# Designing a nanobody against an actinomycete protein kinase

The target is a protein kinase from Actinomycetes, or possibly one domain of it. The binder is a nanobody, a single antibody domain of 118 residues.

Target sequence: MNSWVHPISPAVQWQAEDPEWIALGFEIVRGRHADLTAGSDDLPTVVEVLNRIGGLPLPEVAVDWHETRWDRYTDRPELLRGDALLYTDIHWSNIIIGERTWAVDWAWPTRGAAVIDPALLVIQLIAAGHSPEQAEEWASGCPAWKDADSEVIDAFAAANAFMYRTLADRRPDEPWLSAMATATRTWAHHRAVPGDEAR

Starting nanobody: EVQLVESGGGLVQPGGSLRLSCTASGMISNMNIMGWYRQAPGNQRELAATILSEVVKNYADSVKGRFTISRDKNTVYLQMNSLKPEDTAVYYCHLSEFMPGGWDYHYWGQGTQVTVSS

Folding the sequences together gives this model.
Amino acid sequence: MNSWVHPISPAVQWQAEDPEWIALGFEIVRGRHADLTAGSDDLPTVVEVLNRIGGLPLPEVAVDWHETRWDRYTDRPELLRGDALLYTDIHWSNIIIGERTWAVDWAWPTRGAAVIDPALLVIQLIAAGHSPEQAEEWASGCPAWKDADSEVIDAFAAANAFMYRTLADRRPDEPWLSAMATATRTWAHHRAVPGDEAR
Amino acid sequence: EVQLVESGGGLVQPGGSLRLSCTASGMISNMNIMGWYRQAPGNQRELAATILSEVVKNYADSVKGRFTISRDKNTVYLQMNSLKPEDTAVYYCHLSEFMPGGWDYHYWGQGTQVTVSS
């Protein structure tokens, strides 16, 4: 995996392997975490990183790494299938800004619908204080978003709202789960889909 | 280390208002959740309100519509209107930072007393 992502990822420091798992370690990356808040000068660079990831070919080793983490939160899991190599760990702490910009922590790459990575960015931008309209405008800088059927985006928005509501209900004292439940419900409302209907 | 300094508590009559503030200092990421928890005598500490951003706020049902949380960078405010005797509690400022590795740090203020009494 590291040889496929080297332009945007640190060199592999170590590797662990068994029949069902591959774990990769990365060298220490110097820089600061991306600022995802409204008005940040980092946002164009974050979009560029997602576009570089979206341009990566699906490596042969990833053919069977189907993205299924949202399947039980939607009645349309077939909409989340696809052939894109997905980073999926879109989080402010995983994008490091320095002389070069890095997407770090590639522990769970998958194969799925190309729109998933920019859609995960939308959720993170809403959490950081963007309106849903502003967050989707940033995502429109990604071809994977622009080319996606709105039906796929709507299904993914509903699935995330259901997932985070479920997680927050299980752990009501976890403020980060409640915050993400609010962010994903806000997005689902913007998309005019149920925030709690997709079981 | 992160430090939280609260102010704004006090004694007020039912139906009155108070505004709490809390300023966080130290090395803090730009993505953190600030909020207010409260503890009445003999009760467990409970959430009153939290804020990540202007879009992402959460309120306990018991305060919804009466309390408004807001923030300016590392300062959080709680505007408390239409106060009731059951709002009497020590109010604690709280900050939560998400850390790589799937766990988070929690920081607490020393608390400020709010008393609603005629």
């Amino acid at each position: 995996m590291n040889s496929w992502v080297h332009p945007i990822s640190p060199a592999v420091q170590w590797q662990a392997e068994d029949p069902e798992w591959i774990a990769l370690g990365f060298e220490i990356v110097r820089g600061r975490h991306a600022d995802l808040t409204a008005g940040s000068d980092d946002l164009p660079t974050v979009v560029e990183v997602l576009n570089r990831i979206g341009g990566l070919p699906l490596p042969e080793v990833a053919v069977d790494w189907h993205e299924t983490r949202w399947d039980r939160y939607t009645d349309r899991p077939e909409l989340l299938r696809g052939d894109a190599l997905l980073y999926t760990d879109i989080h402010w702490s995983n994008i490091i800004i320095g002389e070069r910009t890095w997407a770090v922590d590639w522990a769970w790459p998958t194969r799925g619908a190309a729109v998933i990575d920019p859609a995960l960015l939308v959720i993170q931008l809403i959490a950081a204080g963007h309106s849903p309209e502003q967050a989707e405008e940033w995502a429109s800088g990604c071809p994977a978003w622009k080319d996606a059927d709105s039906e796929v985006i709507d299904a993914f928005a509903a699935a995330n709202a259901f997932m985070y509501r479920t997680l927050a209900d299980r752990r009501p004292d976890e403020p980060w789960l409640s915050a993400m439940a609010t962010a994903t419900r806000t997005w689902a409302h913007h998309r005019a889909v149920p925030g709690d209907e997709a079981r | 280390e992160v430090q939280l300094v609260e102010s704004g508590g006090g004694l007020v009559q039912p139906g009155g208002s108070l505004r709490l503030s809390c300023t966080a200092s130290g090395m803090i990421s730009n993505m953190n959740i600030m909020g207010w928890y409260r503890q009445a005598p003999g009760n467990q500490r409970e959430l009153a309100a939290t804020i990540l951003s202007e879009v992402v706020k959460n309120y306990a049902d018991s305060v919804k519509g009466r309390f408004t949380i807001s923030r300016d960078k590392n300062t959080v405010y709680l505007q408390m209107n239409s106060l009731k005797p059951e709002d009497t509690a020590v109010y604690y400022c709280h900050l939560s930072e998400f850390m790589p590795g799937g766990w988070d740090y929690h920081y607490w203020g020393q608390g400020t007393q709010v008393t609603v009494s005629s």

Residues are numbered sequentially along each chain, not by an antibody scheme. Every structure and binding effect described here is computed, not measured.

The site on the target is largely helical, taking in Trp92 to Asn94, Ile126 to Ala128 and the stretch from Pro175 to Thr186. Loops add Gly129, His91 and acidic residues such as Asp35, Asp105 and Glu174.

Each trial makes replacements in the nanobody and is compared with the reference, the best design so far. The starting nanobody is the first reference.

## Trial 1: serine 53 to tyrosine

Changing serine 53 to tyrosine in CDR2 gives a much poorer predicted binder. Ser53 hydrogen-bonds to the target backbone at Ala127 and Gly129 and rests against Ala128. The variant cannot be placed reliably, suggesting that a hydroxyl held so close to the backbone leaves no room for a ring.

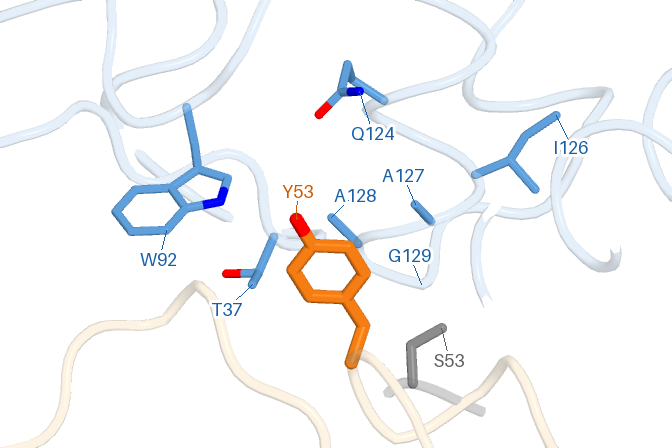
Serine 53 to tyrosine, overlaid on the earlier pose near target Ala127 to Gly129, with the old side chain gray, the new one orange and target residues blue. The close-ups each come from a single predicted structure, whose polar contacts are dashed; the discussion ignores those that don't recur across predictions.

## Trial 2: asparagine 30 to isoleucine

Replacing asparagine 30 with isoleucine in CDR1 is expected to enhance affinity. Asn30 only grazes the target's Asp35, whereas Ile30 settles against it. The gain probably comes from fuller contact, since even a charged residue offers carbon atoms to pack against. This variant becomes the reference.

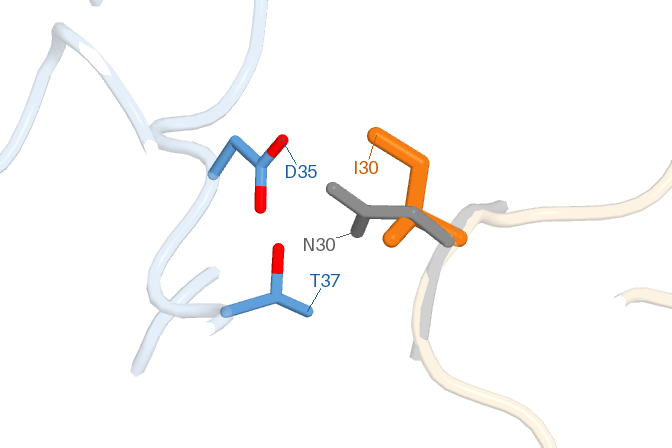
Asparagine 30 to isoleucine, with target Asp35 and Thr37.

## Trial 3: serine 96 to arginine

With serine 96 changed to arginine in CDR3, the nanobody is predicted to bind far worse. Ser96 hydrogen-bonds to the target's Trp176, and the arginine variant finds no dependable binding orientation. Acidic target residues lie nearby, but the long side chain probably cannot fit here.

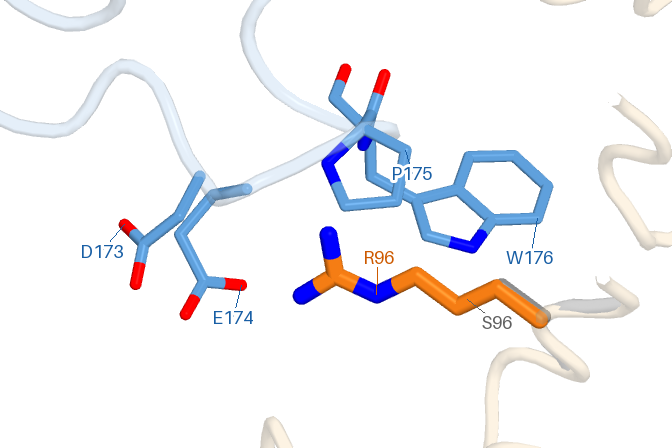
Serine 96 to arginine, overlaid on the earlier pose beside target Asp173 to Trp176.

## Trial 4: asparagine 32 to tyrosine and proline 100 to arginine

Changing asparagine 32 to tyrosine in CDR1 and proline 100 to arginine in CDR3 yields a better predicted binder. Residue 32 skims the target's Trp176 both before and after. Pro100 brushes the target's Ser93, while Arg100 also reaches lightly to Asn94 and Val104. These faint contacts do not explain the gain, and neither replacement can be credited alone. Both enter the reference.

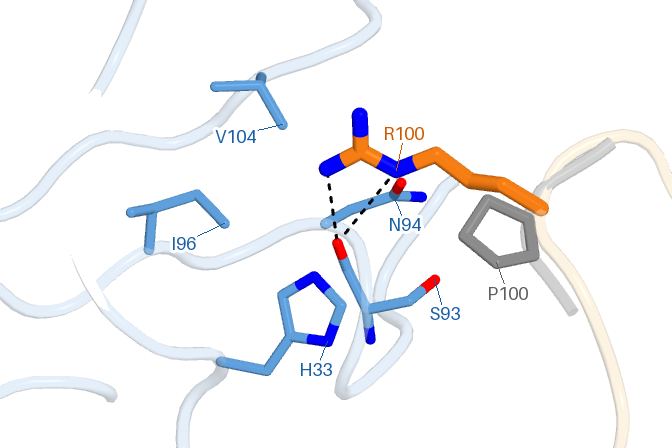
Proline 100 to arginine, with target Ser93, Asn94 and Val104.

## Trial 5: leucine 52 to phenylalanine

The replacement of leucine 52 by phenylalanine in CDR2 is expected to reduce affinity sharply. Leu52 nestles among the target's Ala127, Trp176 and Ala179, but Phe52 leaves the complex without a trustworthy model. Both side chains are hydrophobic, so the likely problem is the ring's size and shape.

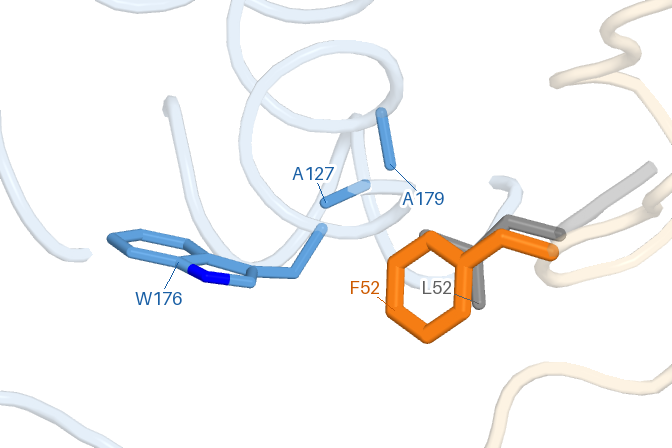
Leucine 52 to phenylalanine, with target Ala127, Trp176 and Ala179.

## Trial 6: serine 53 to tyrosine and valine 56 to tyrosine

A variant changing both serine 53 and valine 56 to tyrosine is predicted to bind much worse. In the reference, Ser53 bonds to the target backbone, and Val56, also in CDR2, covers the target's Ala127, Ala179, Thr182 and Ala183. No convincing complex emerges. Tyr53 alone was already very damaging, so the effect of Tyr56 remains unknown.

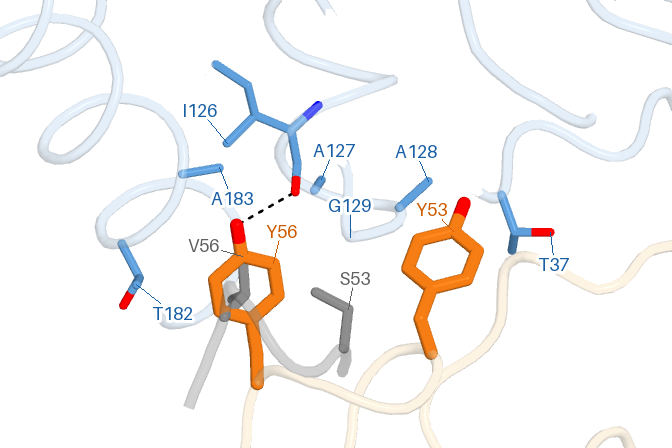
Tyrosines replacing serine 53 and valine 56, with target Ala127 to Gly129, Thr182 and Ala183.

## Trial 7: isoleucine 33 to valine

Shortening isoleucine 33 to valine in CDR1 makes a poorer predicted binder. Val33 still meets the target's Pro175 and Trp176, but the nanobody's Ser96 loses its hydrogen bond to Trp176. Isoleucine's extra carbon may help hold this cluster in the geometry that the bond needs.

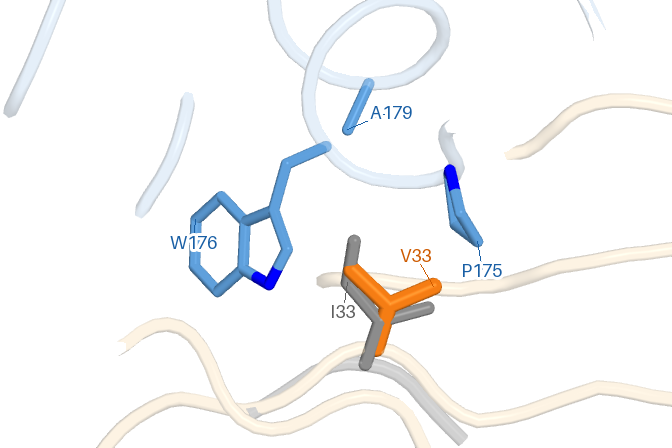
Isoleucine 33 to valine, with target Pro175, Trp176 and Ala179.

## Trial 8: serine 96 to glycine

Changing serine 96 to glycine is expected to reduce affinity greatly. The hydrogen bond to the target's Trp176 disappears, leaving only a glancing contact. Taken with the arginine result, this suggests that the position needs a side chain both small and able to hydrogen-bond.

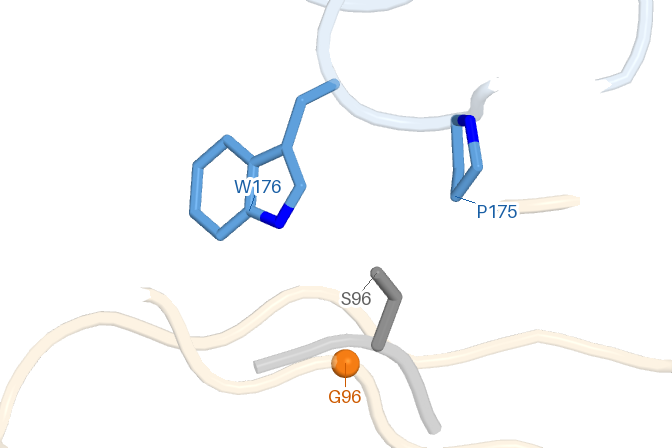
Serine 96 to glycine, with target Pro175 and Trp176.

## Trial 9: aspartate 104 to serine

When aspartate 104 in CDR3 becomes serine, the nanobody is predicted to bind better. Asp104 lies against the target's Trp176 but brings its negative charge close to Glu174. Ser104 gives up that packing and hydrogen-bonds to Glu174 instead. Trading repulsion for a bond plausibly explains the gain, and Ser104 joins the reference.

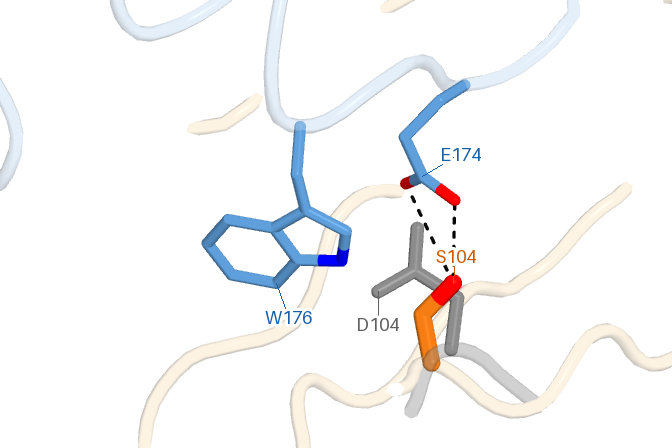
Aspartate 104 to serine, with target Glu174 and Trp176.

## Trial 10: isoleucine 30 to proline and tyrosine 32 to aspartate

Together, isoleucine 30 to proline and tyrosine 32 to aspartate produce a far poorer predicted binder. Residue 30 shifts from the target's Asp35 to Thr37, and residue 32 loses its light touch on Trp176. Elsewhere, the nanobody's Leu52 leaves Ala179 and its Ser96 no longer bonds to Trp176. An altered CDR1 shape may unsettle neighbouring loops, though the two replacements cannot be judged separately.

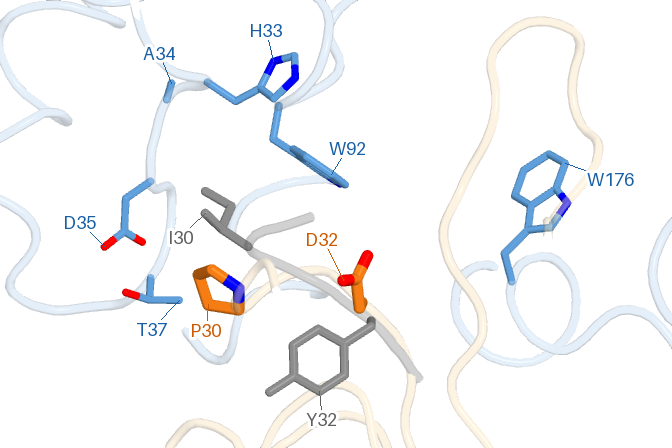
Isoleucine 30 to proline and tyrosine 32 to aspartate, with target Asp35, Thr37 and Trp176.

## Trial 11: serine 96 to glycine

Serine 96 to glycine, now in the reference containing Ser104, is predicted to bind worse. This time Gly96 hydrogen-bonds to the target's Trp176 through its backbone. That may be why the loss is milder than in trial 8, but it apparently does not fully substitute for serine.

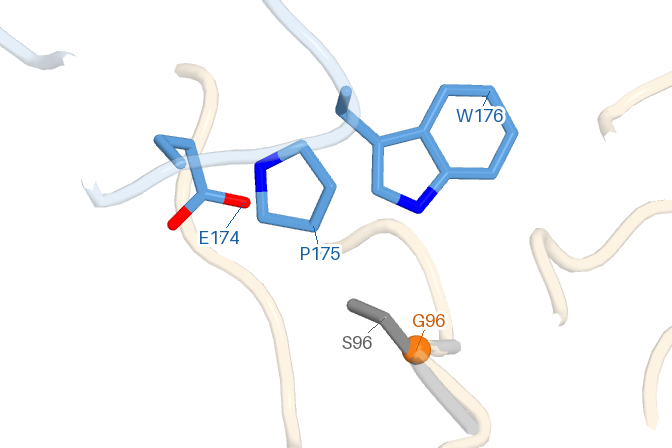
Serine 96 to glycine, with target Glu174, Pro175 and Trp176.

## Trial 12: isoleucine 33 to proline

A large reduction in affinity is expected from changing isoleucine 33 to proline. Pro33 keeps contact with the target's Pro175 and Trp176, while the nanobody's Tyr32 gains packing against Trp92 and its Gly102 a backbone hydrogen bond to Arg171. However, its Ile30 leaves Asp35, and its Asn58 and Ser96 lose their bonds to Thr182 and Trp176. Proline's constrained backbone probably shifts the interface more than the new contacts can offset.

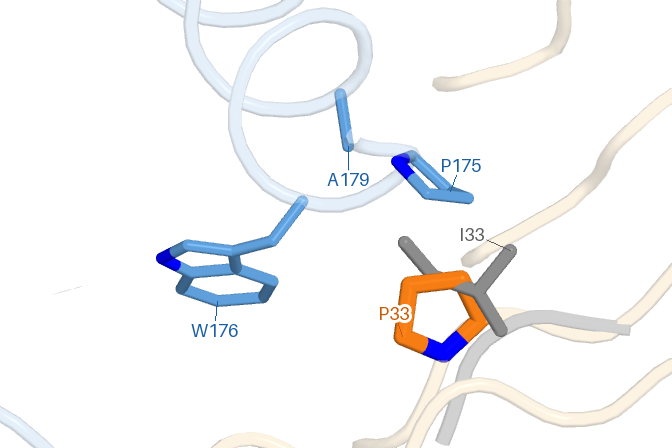
Isoleucine 33 to proline, with target Pro175, Trp176 and Ala179.

## Trial 13: phenylalanine 98 to methionine

With phenylalanine 98 changed to methionine in CDR3, the nanobody is predicted to bind about as well. Phe98 touches the target's His91 and Trp176, and Met98 retains only Trp176. Hydrophobic cover of the tryptophan seems sufficient, with or without a ring. The reference keeps Phe98.

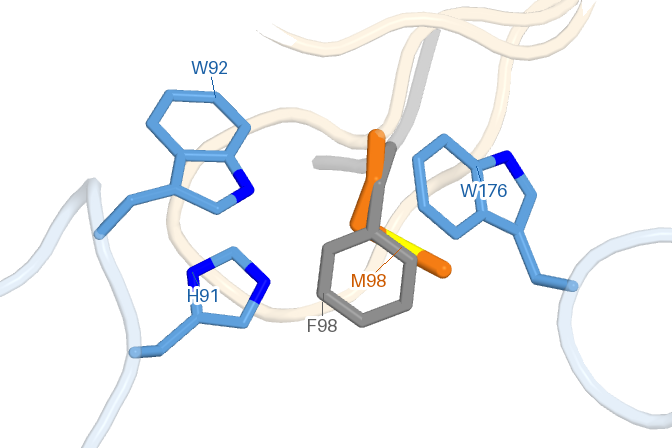
Phenylalanine 98 to methionine, with target His91, Trp92 and Trp176.

## Trial 14: histidine 106 to asparagine

Replacing histidine 106 with asparagine in CDR3 leaves expected affinity essentially unchanged. His106 leans on the target's Pro175, while Asn106 makes no lasting contact, so this interaction appears to contribute little. His106 stays.

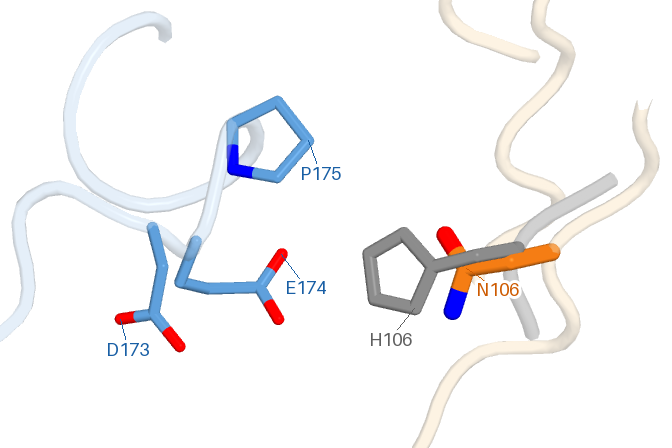
Histidine 106 to asparagine, with target Asp173, Glu174 and Pro175.

## Trial 15: isoleucine 30 to lysine

Isoleucine 30 to lysine gives a comparable predicted binder. Lys30 preserves the packing against the target's Asp35 and adds a salt bridge to it. Charged groups must shed water to pair, which may cancel the benefit. The reference retains Ile30.

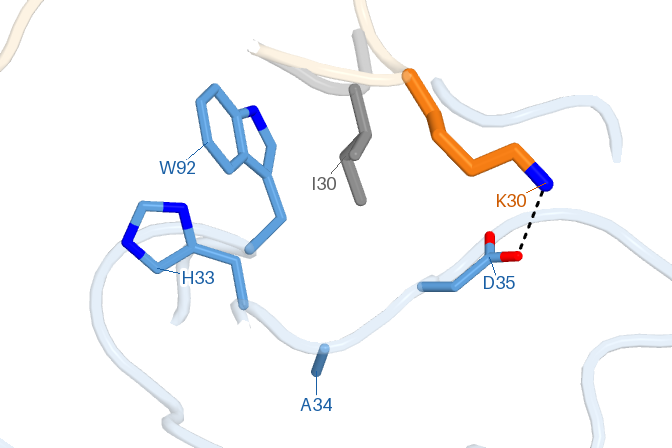
Isoleucine 30 to lysine, with target His33 to Asp35 and Trp92.

## Trial 16: asparagine 58 to phenylalanine

Changing asparagine 58 to phenylalanine in CDR2 is expected to reduce affinity. Asn58 sits against the target's Ser178 and hydrogen-bonds to Thr182. Phe58 keeps neither interaction, and the nanobody's Leu52 also loses contact with Ala179. These hydroxyl-bearing target residues seem to suit a compact polar partner.

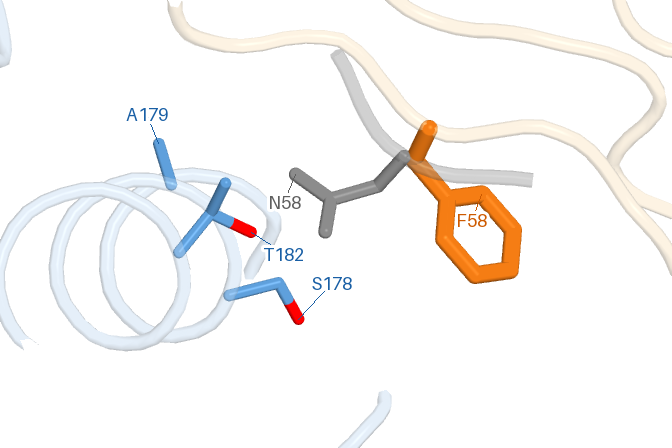
Asparagine 58 to phenylalanine, with target Ser178, Ala179 and Thr182.

## Trial 17: valine 55 to glycine

The variant changing valine 55 to glycine in CDR2 is predicted to bind far worse. Val55 lies over the target's Gly129, and without that side chain the nanobody has no well-defined placement. Glycine may both remove packing and loosen the loop that presents Ser53.

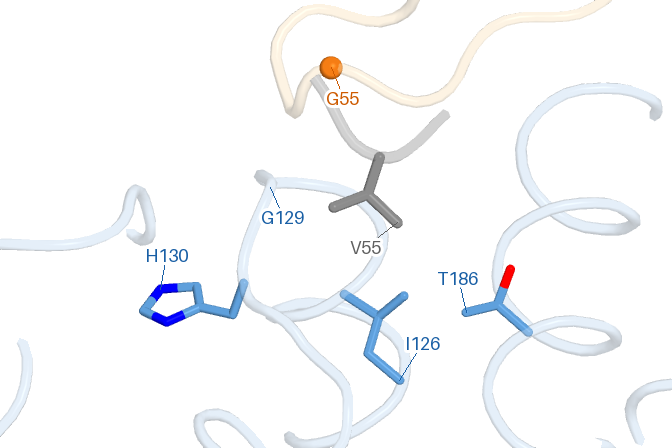
Valine 55 to glycine, overlaid on the earlier pose near target Gly129, His130 and Thr186.

## The resulting design

The best design is the reference established in trial 9. It carries asparagine 30 to isoleucine, asparagine 32 to tyrosine, proline 100 to arginine and aspartate 104 to serine. It is predicted to bind far better than the starting nanobody, with a confidently modelled interface in which Arg100 rests against the target's Asp105.

Final nanobody: EVQLVESGGGLVQPGGSLRLSCTASGMISIMYIMGWYRQAPGNQRELAATILSEVVKNYADSVKGRFTISRDKNTVYLQMNSLKPEDTAVYYCHLSEFMRGGWSYHYWGQGTQVTVSS

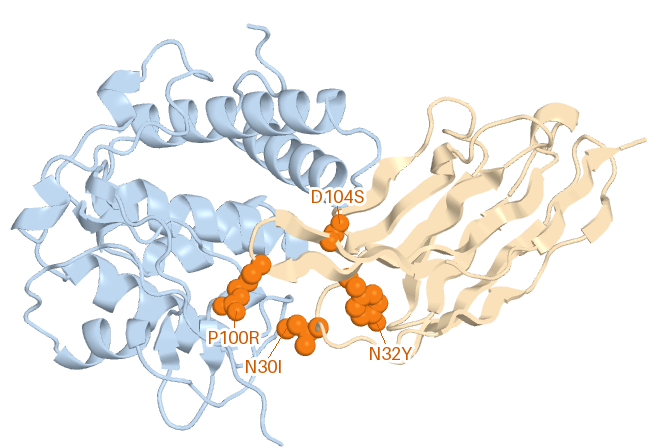
The whole final complex, with the target pale blue, the nanobody pale orange and side chains that differ from the start as orange spheres.

## What this target wants from a binder

The predictions favor a close fit around two target features. At Ala127 to Gly129 and the adjacent helix, they favor compact CDR2 side chains: aliphatic Leu52 and Val55, Ser53 for bonding to the backbone and Asn58 for bonding to Thr182. Val56 also packs here, though it was never changed alone. Around the target's Pro175 and Trp176, they favor the nanobody's Ile33 for packing and Ser96 for its hydrogen bond, with either phenylalanine or methionine at 98.

Near the target's acidic loops, the predictions prefer a neutral hydrogen-bond donor at nanobody position 104, facing Glu174, and a side chain at 30 that packs against Asp35, whether isoleucine or lysine. The nanobody's Tyr32 and Arg100 are supported only as a pair, and its position 106 tolerates asparagine.

The computed results argue against aromatic rings at nanobody positions 52, 53 and 58, arginine at 96, glycine at 55 or 96, valine or proline at 33, and a negative charge beside the target's Glu174.